Side-chain changes in an antibody Fv against a DUF4258 domain-containing protein

The binder covers a surface of strands and loops on the DUF4258 domain-containing protein from Candidatus Woesearchaeota archaeon, where charged and polar residues lie beside a hydrophobic patch. All structures and binding effects described here are predicted by computation, and none has been measured.

Target sequence: MGDIYFEGKQIVIKVHAIKRARQRNIAFPDHVFTVLKTGKVYRFGKQGIKFISRSKRGSIICVGEDLGQVIIIKTIERGN

Starting Fv: VH: EVQLVESGGGLIQPGGSLRLSCAASGFTFSSYAMSWVRQAPGKGLEWVSVIFTGGTTYYADSVKGRFTISRDNSKNTLYLQMSSLRAEDTAVYYCARVQLAALQYWGQGTMVTVSS VL: DIQMTQSPFTLSASVGDRVTITCRASQSVDSFLNWYQQKPGKAPKLLIYAASTLQSGVPSRFSGSESGTDFTLTISSLQPEDFATYYCQQSLGKTSTFGQGTKVEIK

Backbone model:
Amino acid sequence: MGDIYFEGKQIVIKVHAIKRARQRNIAFPDHVFTVLKTGKVYRFGKQGIKFISRSKRGSIICVGEDLGQVIIIKTIERGN
Amino acid sequence: EVQLVESGGGLIQPGGSLRLSCAASGFTFSSYAMSWVRQAPGKGLEWVSVIFTGGTTYYADSVKGRFTISRDNSKNTLYLQMSSLRAEDTAVYYCARVQLAALQYWGQGTMVTVSS
Amino acid sequence: DIQMTQSPFTLSASVGDRVTITCRASQSVDSFLNWYQQKPGKAPKLLIYAASTLQSGVPSRFSGSESGTDFTLTISSLQPEDFATYYCQQSLGKTSTFGQGTKVEIK
């Protein structure tokens, strides 16, 4: 399994997030890793973090938390 | 082969300052988070600090405000600037490479003794 | 501020024994739990990361498991080179903490 990092912190994708990607026909791991590597990063709340990739066909959003030494991705969604 | 070599330890008076160095080789230093861990004589391991490649740093409460972790990627070197040293800072100081949220490779350590 | 309570502090065992060391985290660490071995005068060595994943080059007699906030390091058949001190470490939050250590001694 390939490891993925943001600013030197390991990103861990939770099983629920993988299930959400599959339910939404988002290719895992390839497309999800692309969003995490190249998407726009938004921070929110106390430790929330989003990675967003936008296209003509909509957006893909990886939502999680920056816990300190690791980042977890809790869900993966499509947007419009 | 991954190598980490600490230096700069020694005997220092309470209240003094000391800078530790960790020379890295055998890997792309700029790609890894780096950490300091210390061990007082006859005691267990105590995590001290970490620096991530994005520049974020974290410190144990026992050293916060007194110690500063830094790195120079052009020299493949990790630093720990210690100030306001206390007797309880007496320890062997190890540097370690962080990978997969673990301390995968360690140096041999450098001894810091804080005594009157 | 996650605390790690490691037990026992000292364990006497013979070559060939099954050895079990436990750590309890004060709260969930989401499997970010590592095990290290340290011999006198030497730096620690990573054995297991992510609660149960064996580090490359570590003998298969070492294993890790997790149940809730309880973590176990098991040595299935103790060898002479396994007499050492073992530490757990959580690495989830902004800070990291080690357990107090378990010294495995020859009986």
């Amino acid at each position: 399994m390939g490891d993925i990092y943001f600013e030197g912190k390991q990103i861990v994708i939770k099983v629920h997030a993988i299930k959400r990607a599959r339910q939404r026909n988002i290719a895992f791991p390839d497309h999800v890793f692309t969003v995490l590597k190249t998407g726009k990063v938004y921070r929110f709340g106390k430790q929330g973090i989003k990675f967003i990739s936008r296209s003509k066909r909509g957006s893909i959003i990886c939502v999680g938390e920056d816990l300190g030494q690791v980042i977890i991705i809790k869900t993966i969604e499509r947007g419009n | 082969e991954v190598q980490l070599v600490e230096s700069g330890g020694g005997l220092i008076q309470p209240g003094g300052s000391l800078r530790l160095s960790c020379a890295a080789s055998g890997f792309t230093f700029s790609s890894y988070a780096m950490s300091w861990v210390r061990q007082a004589p006859g005691k267990g391991l105590e995590w001290v600090s970490v620096i991530f490649t994005g520049g974020t740093t974290y410190y144990a409460d026992s050293v916060k405000g007194r110690f500063t972790i830094s790195r120079d990627n052009s020299k493949n070197t990790l630093y720990l600037q210690m100030s306001s040293l206390r007797a309880e800072d007496t320890a062997v100081y190890y540097c370690a490479r962080v990978q997969l949220a673990a301390l995968q490779y360690w140096g041999q350590g450098t001894m810091v003794t804080v005594s009157s | 501020d996650i605390q790690m309570t490691q037990s026992p502090f000292t364990l006497s065992a013979s070559v060939g024994d099954r050895v079990t060391i436990t750590c309890r985290a004060s709260q969930s660490v989401d499997s970010f739990l590592n095990w290290y071995q340290q011999k006198p005068g030497k730096a620690p060595k990573l054995l297991i990361y992510a609660a149960s994943t064996l580090q490359s080059g570590v003998p298969s007699r070492f294993s890790g498991s997790e149940s809730g906030t309880d973590f176990t390091l098991t040595i299935s058949s103790l060898q002479p080179e396994d007499f050492a001190t073992y530490y757990c470490q959580q690495s989830l939050g902004k800070t990291s903490t080690f357990g107090q250590g378990t010294k495995v001694e020859i009986k």

Numbering is sequential along each chain. Binder residues are marked VH or VL, and unmarked residues belong to the target. At the start, VH meets the target at Asp3 and from Glu7 to Gln10, VL reaches Val12, Lys14, Leu67 and Val70, and both chains contact Gln69. Each mutant is built on and compared with the baseline, the best design up to that point.

1. After VH leucine 100 to asparagine, the interface is predicted to be more stable. The leucine, in CDR-H3, packs against Asp3, whereas the asparagine forms a hydrogen bond from its backbone to Tyr5. A polar side chain probably suits the neighbourhood of an acid better than a hydrocarbon does. This mutant becomes the baseline.

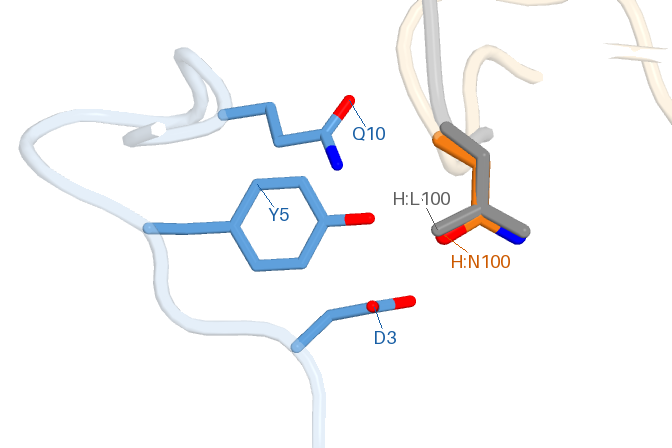
VH leucine 100 to asparagine near Asp3, Tyr5 and Gln10, with the old side chain gray, the new one orange and target residues blue. Only one of the repeated predictions is pictured each time, with dashes for its possible hydrogen bonds; only those that persist from model to model count as bonds in the text.

2. With VL phenylalanine 32 to valine, the Fv is expected to associate more readily than the baseline. The CDR-L1 ring lies against Val12, Val70 and Ile72, while valine keeps only Val70. The smaller side chain may let its neighbours settle closer: VL Asp30 now packs on Ile72, and VL Leu92 gains a main-chain hydrogen bond with Val70. The backbone bond to Gln10 passes from VH Ala101 to VH Asn100, and VH Thr53 loses one with Glu7. The change is carried forward.

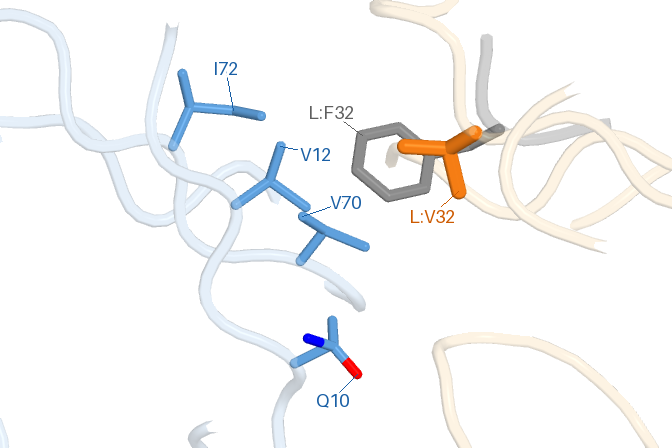
VL phenylalanine 32 to valine, with Val12, Val70 and Ile72.

3. Together, VH phenylalanine 52 to tyrosine and VL glycine 93 to proline sharply reduce predicted binding. No reliable bound arrangement emerges. In the baseline, the CDR-H2 phenylalanine rests on Gly8, Lys9 and Gln69, and the CDR-L3 glycine bonds to the Gln69 main chain. Proline lacks an amide hydrogen and could disrupt that pairing, but its effect is not isolated.

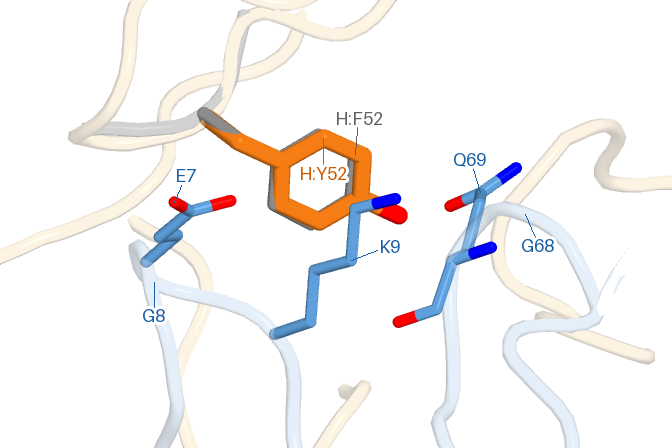
VH phenylalanine 52 to tyrosine, overlaid on the baseline pose near Gly8, Lys9 and Gln69.

4. For VH valine 50 to isoleucine with VL leucine 92 to aspartate, the computed effect on binding is a large decrease. The model cannot place this Fv with confidence. VH Val50 originally packs on Gln69, and VL Leu92 on Leu67, Val70 and Ile72. A charge in that hydrophobic patch is likely to be costly, although crowding by isoleucine may contribute.

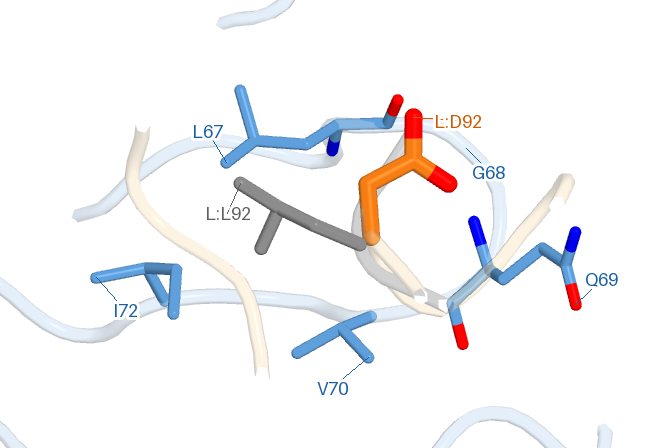
VL leucine 92 to aspartate, overlaid on the baseline pose near Leu67, Val70 and Ile72.

5. The binder receives VH phenylalanine 52 to tyrosine and VL leucine 92 to histidine, and predicted binding is impaired. Tyrosine keeps the ring's contacts and adds a hydrogen bond to Gln69, as does the VL Thr95 backbone. Histidine retains only Leu67, giving up the packing on Val70 and Ile72 and the main-chain bonds with Gln69 and Val70. VH backbone bonds to Glu7 and Gln10 also disappear. Histidine is the likelier cause, though neither change is tested alone.

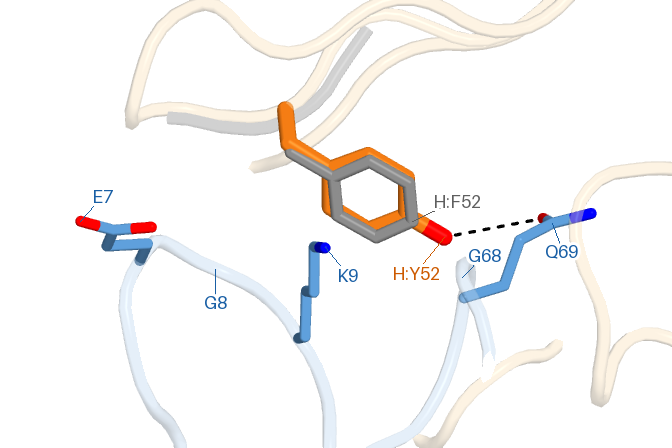
VH phenylalanine 52 to tyrosine, with Gly8, Lys9 and Gln69.

6. After VH alanine 33 to arginine, the modelled interface is far less stable. The CDR-H1 alanine only grazes Gly8, and the mutant has no dependable pose. There may be too little room here for a long, charged side chain.

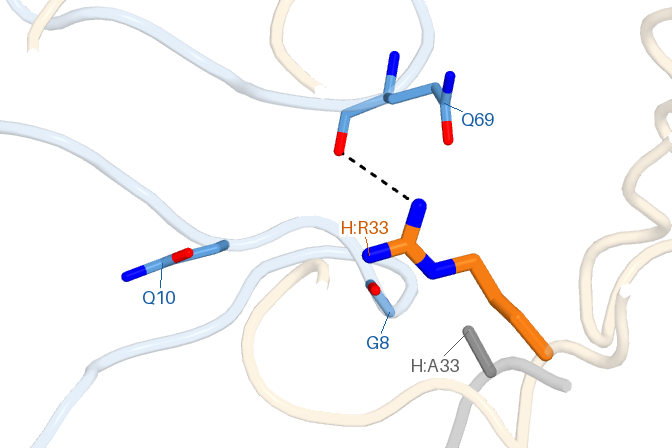
VH alanine 33 to arginine, with Gly8, Gln10 and Gln69.

7. With VL aspartate 30 to glutamate and VL glycine 93 to alanine, the Fv is predicted to associate more readily. Glutamate preserves the salt bridge with Lys14 and the packing on Ile72. The alanine backbone still bonds to Gln69, and that of VL Lys94 now does too, while VL Leu92 loses its bond with Val70. A longer reach to Lys14 or a stiffer CDR-L3 could each help, and the credit cannot be divided. Both changes enter the baseline.

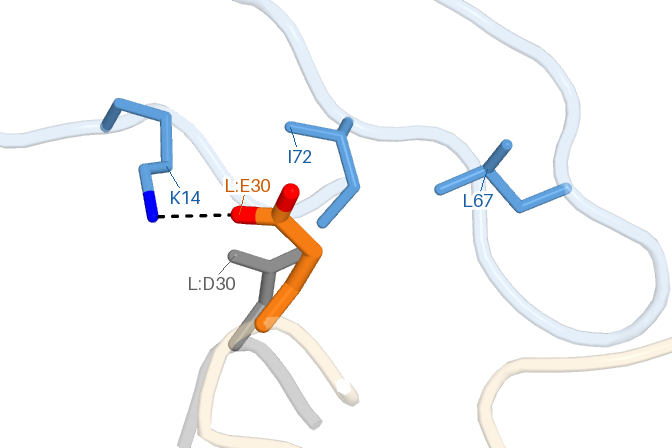
VL aspartate 30 to glutamate, with Lys14, Leu67 and Ile72.

8. In this binder, VH asparagine 100 to serine leaves predicted binding essentially unaltered. Asparagine by now only brushes Asp3, Tyr5 and Gln10. Serine forms a hydrogen bond to Asp3 and a backbone bond to Tyr5 without net benefit, perhaps because water competes for these groups. Either polar residue appears acceptable, and asparagine stays.

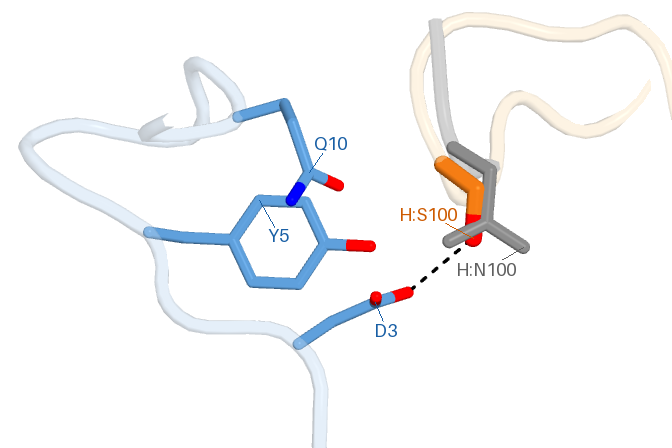
VH asparagine 100 to serine, with Asp3, Tyr5 and Gln10.

9. For VL serine 91 to alanine, the computed effect on binding is negligible. Both residues make only marginal contact with Gln69 and Val70, so the hydroxyl seems to contribute little. The baseline keeps serine.

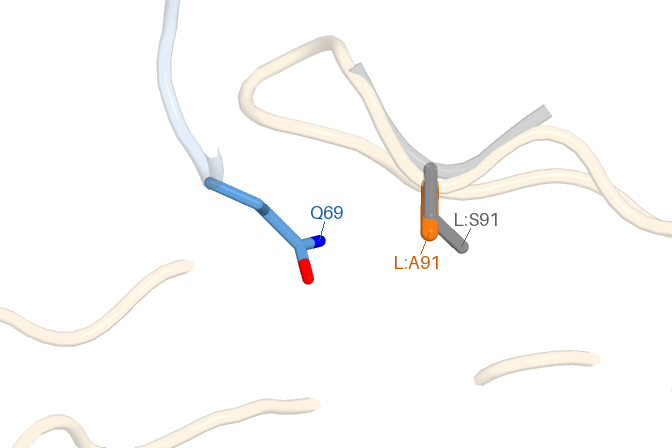
VL serine 91 to alanine, beside Gln69.

10. The binder is changed by VH tyrosine 58 to isoleucine, and a severe impairment of binding is predicted. The CDR-H2 tyrosine packs on Gly68 and forms hydrogen bonds to Lys9 and the Gly68 backbone, linking two segments of the target. Isoleucine keeps the packing but has no polar side-chain group for either bond. The VL Ala93 bond to Gln69 is lost as well.

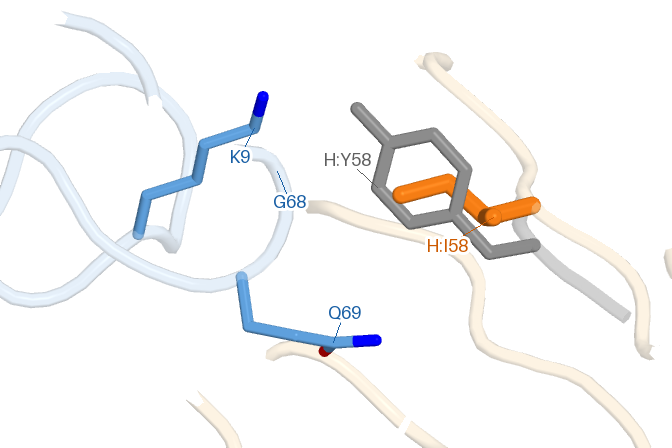
VH tyrosine 58 to isoleucine, with Lys9, Gly68 and Gln69.

11. After VL valine 32 to phenylalanine and VL alanine 93 to glycine, the interface is expected to be much less stable. These reversions restore ring contact with Val12, main-chain pairing with Gln69 and the VH Ala101 bond to Gln10. However, VL Leu92 leaves Ile72, and VL Lys94 loses its bond to Gln69. The result agrees with the earlier gain from valine but does not separate the two changes.

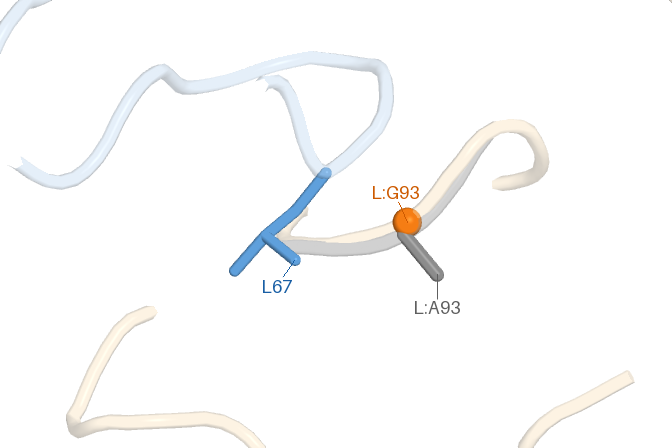
VL alanine 93 to glycine, beside Leu67.

12. With VH tyrosine 58 to isoleucine and VL serine 91 to aspartate, the Fv is modelled as associating far less readily. Its position on the target is uncertain. Removing the tyrosine's bonds to Lys9 and Gly68 is already damaging alone, so any further cost of a charge near Gln69 and Val70 is unresolved.

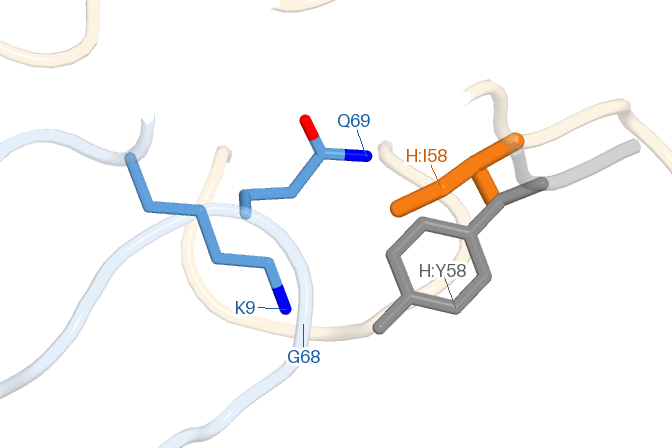
VH tyrosine 58 to isoleucine, with Lys9, Gly68 and Gln69.

13. Combined, VH phenylalanine 52 to valine and VH tyrosine 58 to asparagine greatly reduce predicted binding. No convincing complex is obtained. Both CDR-H2 rings are gone: valine probably covers less of Gly8, Lys9 and Gln69, and asparagine, though polar, may be too short to bridge Lys9 and Gly68.

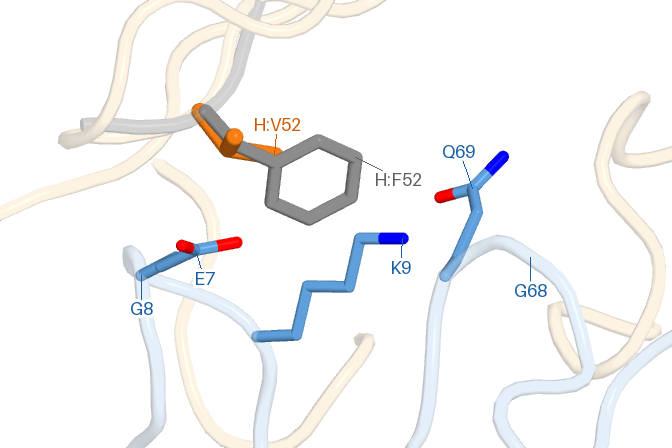
VH phenylalanine 52 to valine, overlaid on the baseline pose near Gly8, Lys9 and Gln69.

14. For VL alanine 93 to leucine, the computed effect on binding is close to none. The residue still bonds to Gln69 through its backbone, now to the main chain. VH Tyr58 gains packing on Gln69 while VL Leu92 loses it on Ile72, which may balance out. The position evidently has room for a larger side chain, but alanine is retained.

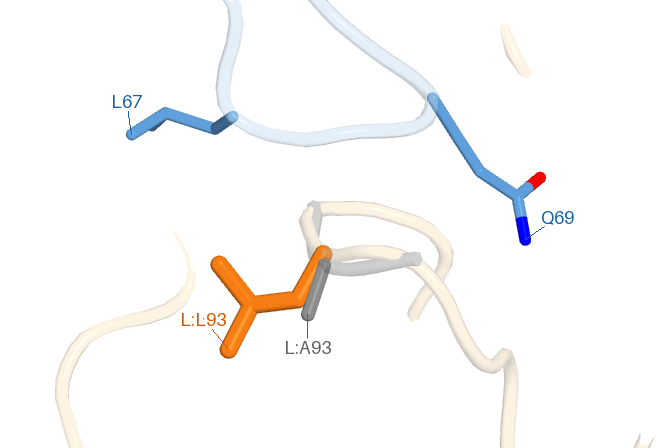
VL alanine 93 to leucine, with Leu67 and Gln69.

15. The binder receives VH asparagine 100 to alanine and VL lysine 94 to glycine, and a major impairment of binding is expected. The bound geometry is no longer well defined. The asparagine's contacts are slight, whereas the lysine packs on Gly68 and bonds to Gln69 through its backbone. Glycine would remove that packing and may loosen CDR-L3, making it the stronger suspect, though an unproven one.

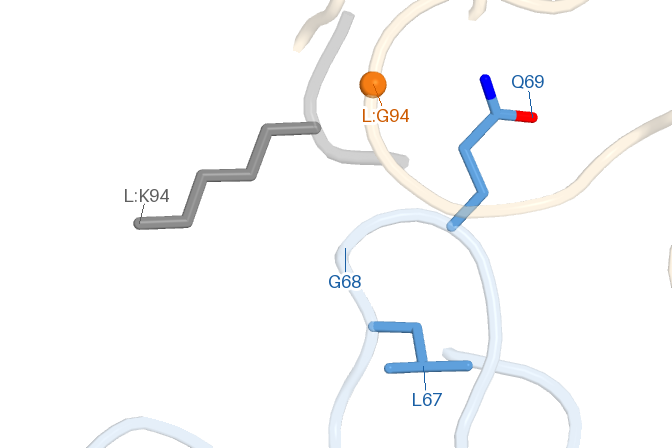
VL lysine 94 to glycine, with Leu67, Gly68 and Gln69.

16. After VH tyrosine 58 to isoleucine and VL serine 96 to alanine, the predicted interface is far less stable. Isoleucine again keeps only the Gly68 packing. Alanine packs on Gln69, which serine scarcely reaches, and VL Lys94 gains a main-chain bond with Leu67, but VL Val32 leaves Val70 and VL Ala93 loses its bond to Gln69. The new contacts apparently cannot compensate for the missing tyrosine.

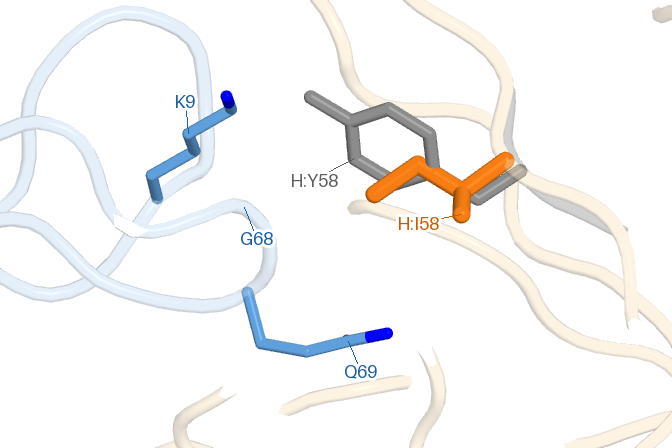
VH tyrosine 58 to isoleucine, with Lys9, Gly68 and Gln69.

17. With VH threonine 53 to glutamine, the Fv is expected to associate less readily. Glutamine still packs on Gly8 but lacks the threonine's hydrogen bond to its backbone, and neighbouring VH Gly54 loses its main-chain bond with Glu7. A short hydroxyl side chain seems better placed to hold CDR-H2 against this loop.

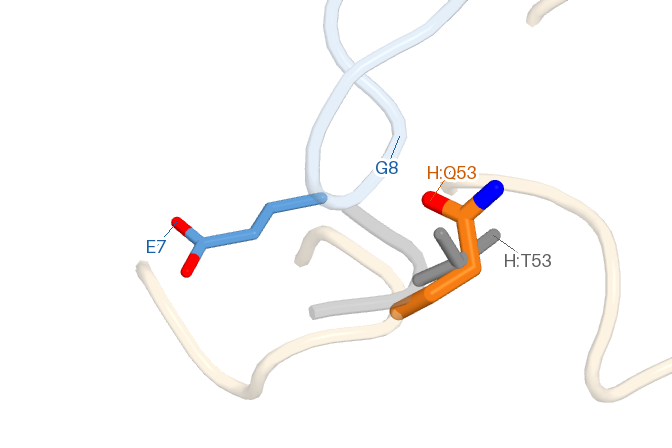
VH threonine 53 to glutamine, with Glu7 and Gly8.

18. In this binder, VH phenylalanine 52 to serine strongly reduces predicted binding. The mutant cannot be docked with any certainty. Because this change is made alone, it suggests that the ring's broad contact with Gly8, Lys9 and Gln69 is a main support of the interface.

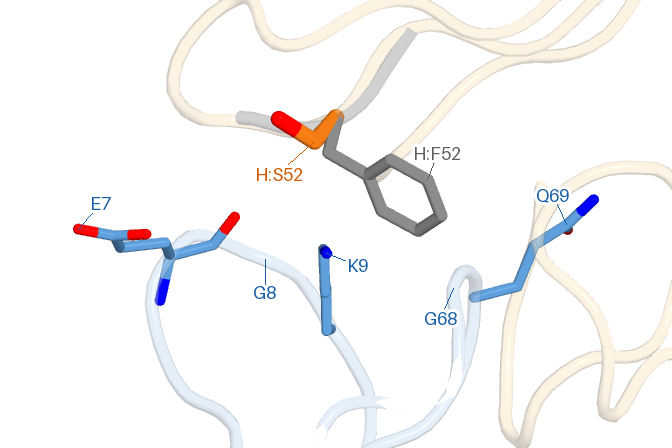
VH phenylalanine 52 to serine, overlaid on the baseline pose near Gly8, Lys9 and Gln69.

The best design is mutant 7, carrying VH Asn100 and VL Glu30, Val32 and Ala93. It is predicted to bind far better than the starting Fv, with a confidently modelled interface.

Final Fv: VH: EVQLVESGGGLIQPGGSLRLSCAASGFTFSSYAMSWVRQAPGKGLEWVSVIFTGGTTYYADSVKGRFTISRDNSKNTLYLQMSSLRAEDTAVYYCARVQNAALQYWGQGTMVTVSS VL: DIQMTQSPFTLSASVGDRVTITCRASQSVESVLNWYQQKPGKAPKLLIYAASTLQSGVPSRFSGSESGTDFTLTISSLQPEDFATYYCQQSLAKTSTFGQGTKVEIK

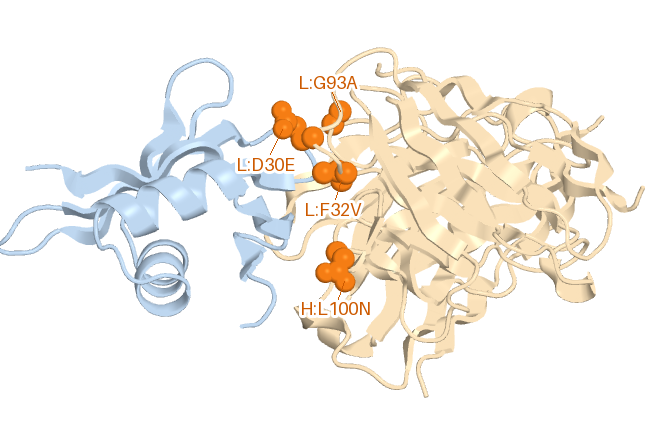
The final complex, with the target pale blue, the binder pale orange and the side chains that differ from the start as orange spheres.

The predictions favor a binder that grips the target's Glu7 to Lys9 and Leu67 to Val70 segments together. In CDR-H2, this means an aromatic ring at VH 52, threonine at VH 53 bonding to the Gly8 backbone, and tyrosine at VH 58 bridging Lys9 and Gly68. On the VL side, they favor an acid at 30 facing Lys14, a compact hydrophobic residue at 32 against Val70, leucine at 92 on Leu67, Val70 and Ile72, and backbone bonds from 93 and 94 to Gln69. VH 100 does well with a small polar residue, and alanine at VL 91 or leucine at VL 93 is tolerated.

The changes to avoid are arginine at VH 33, glutamine at VH 53 and removal of either CDR-H2 ring. Polar or charged residues at VL 92, proline at VL 93 and glycine at VL 94 also look unfavorable, although that evidence comes only from paired changes.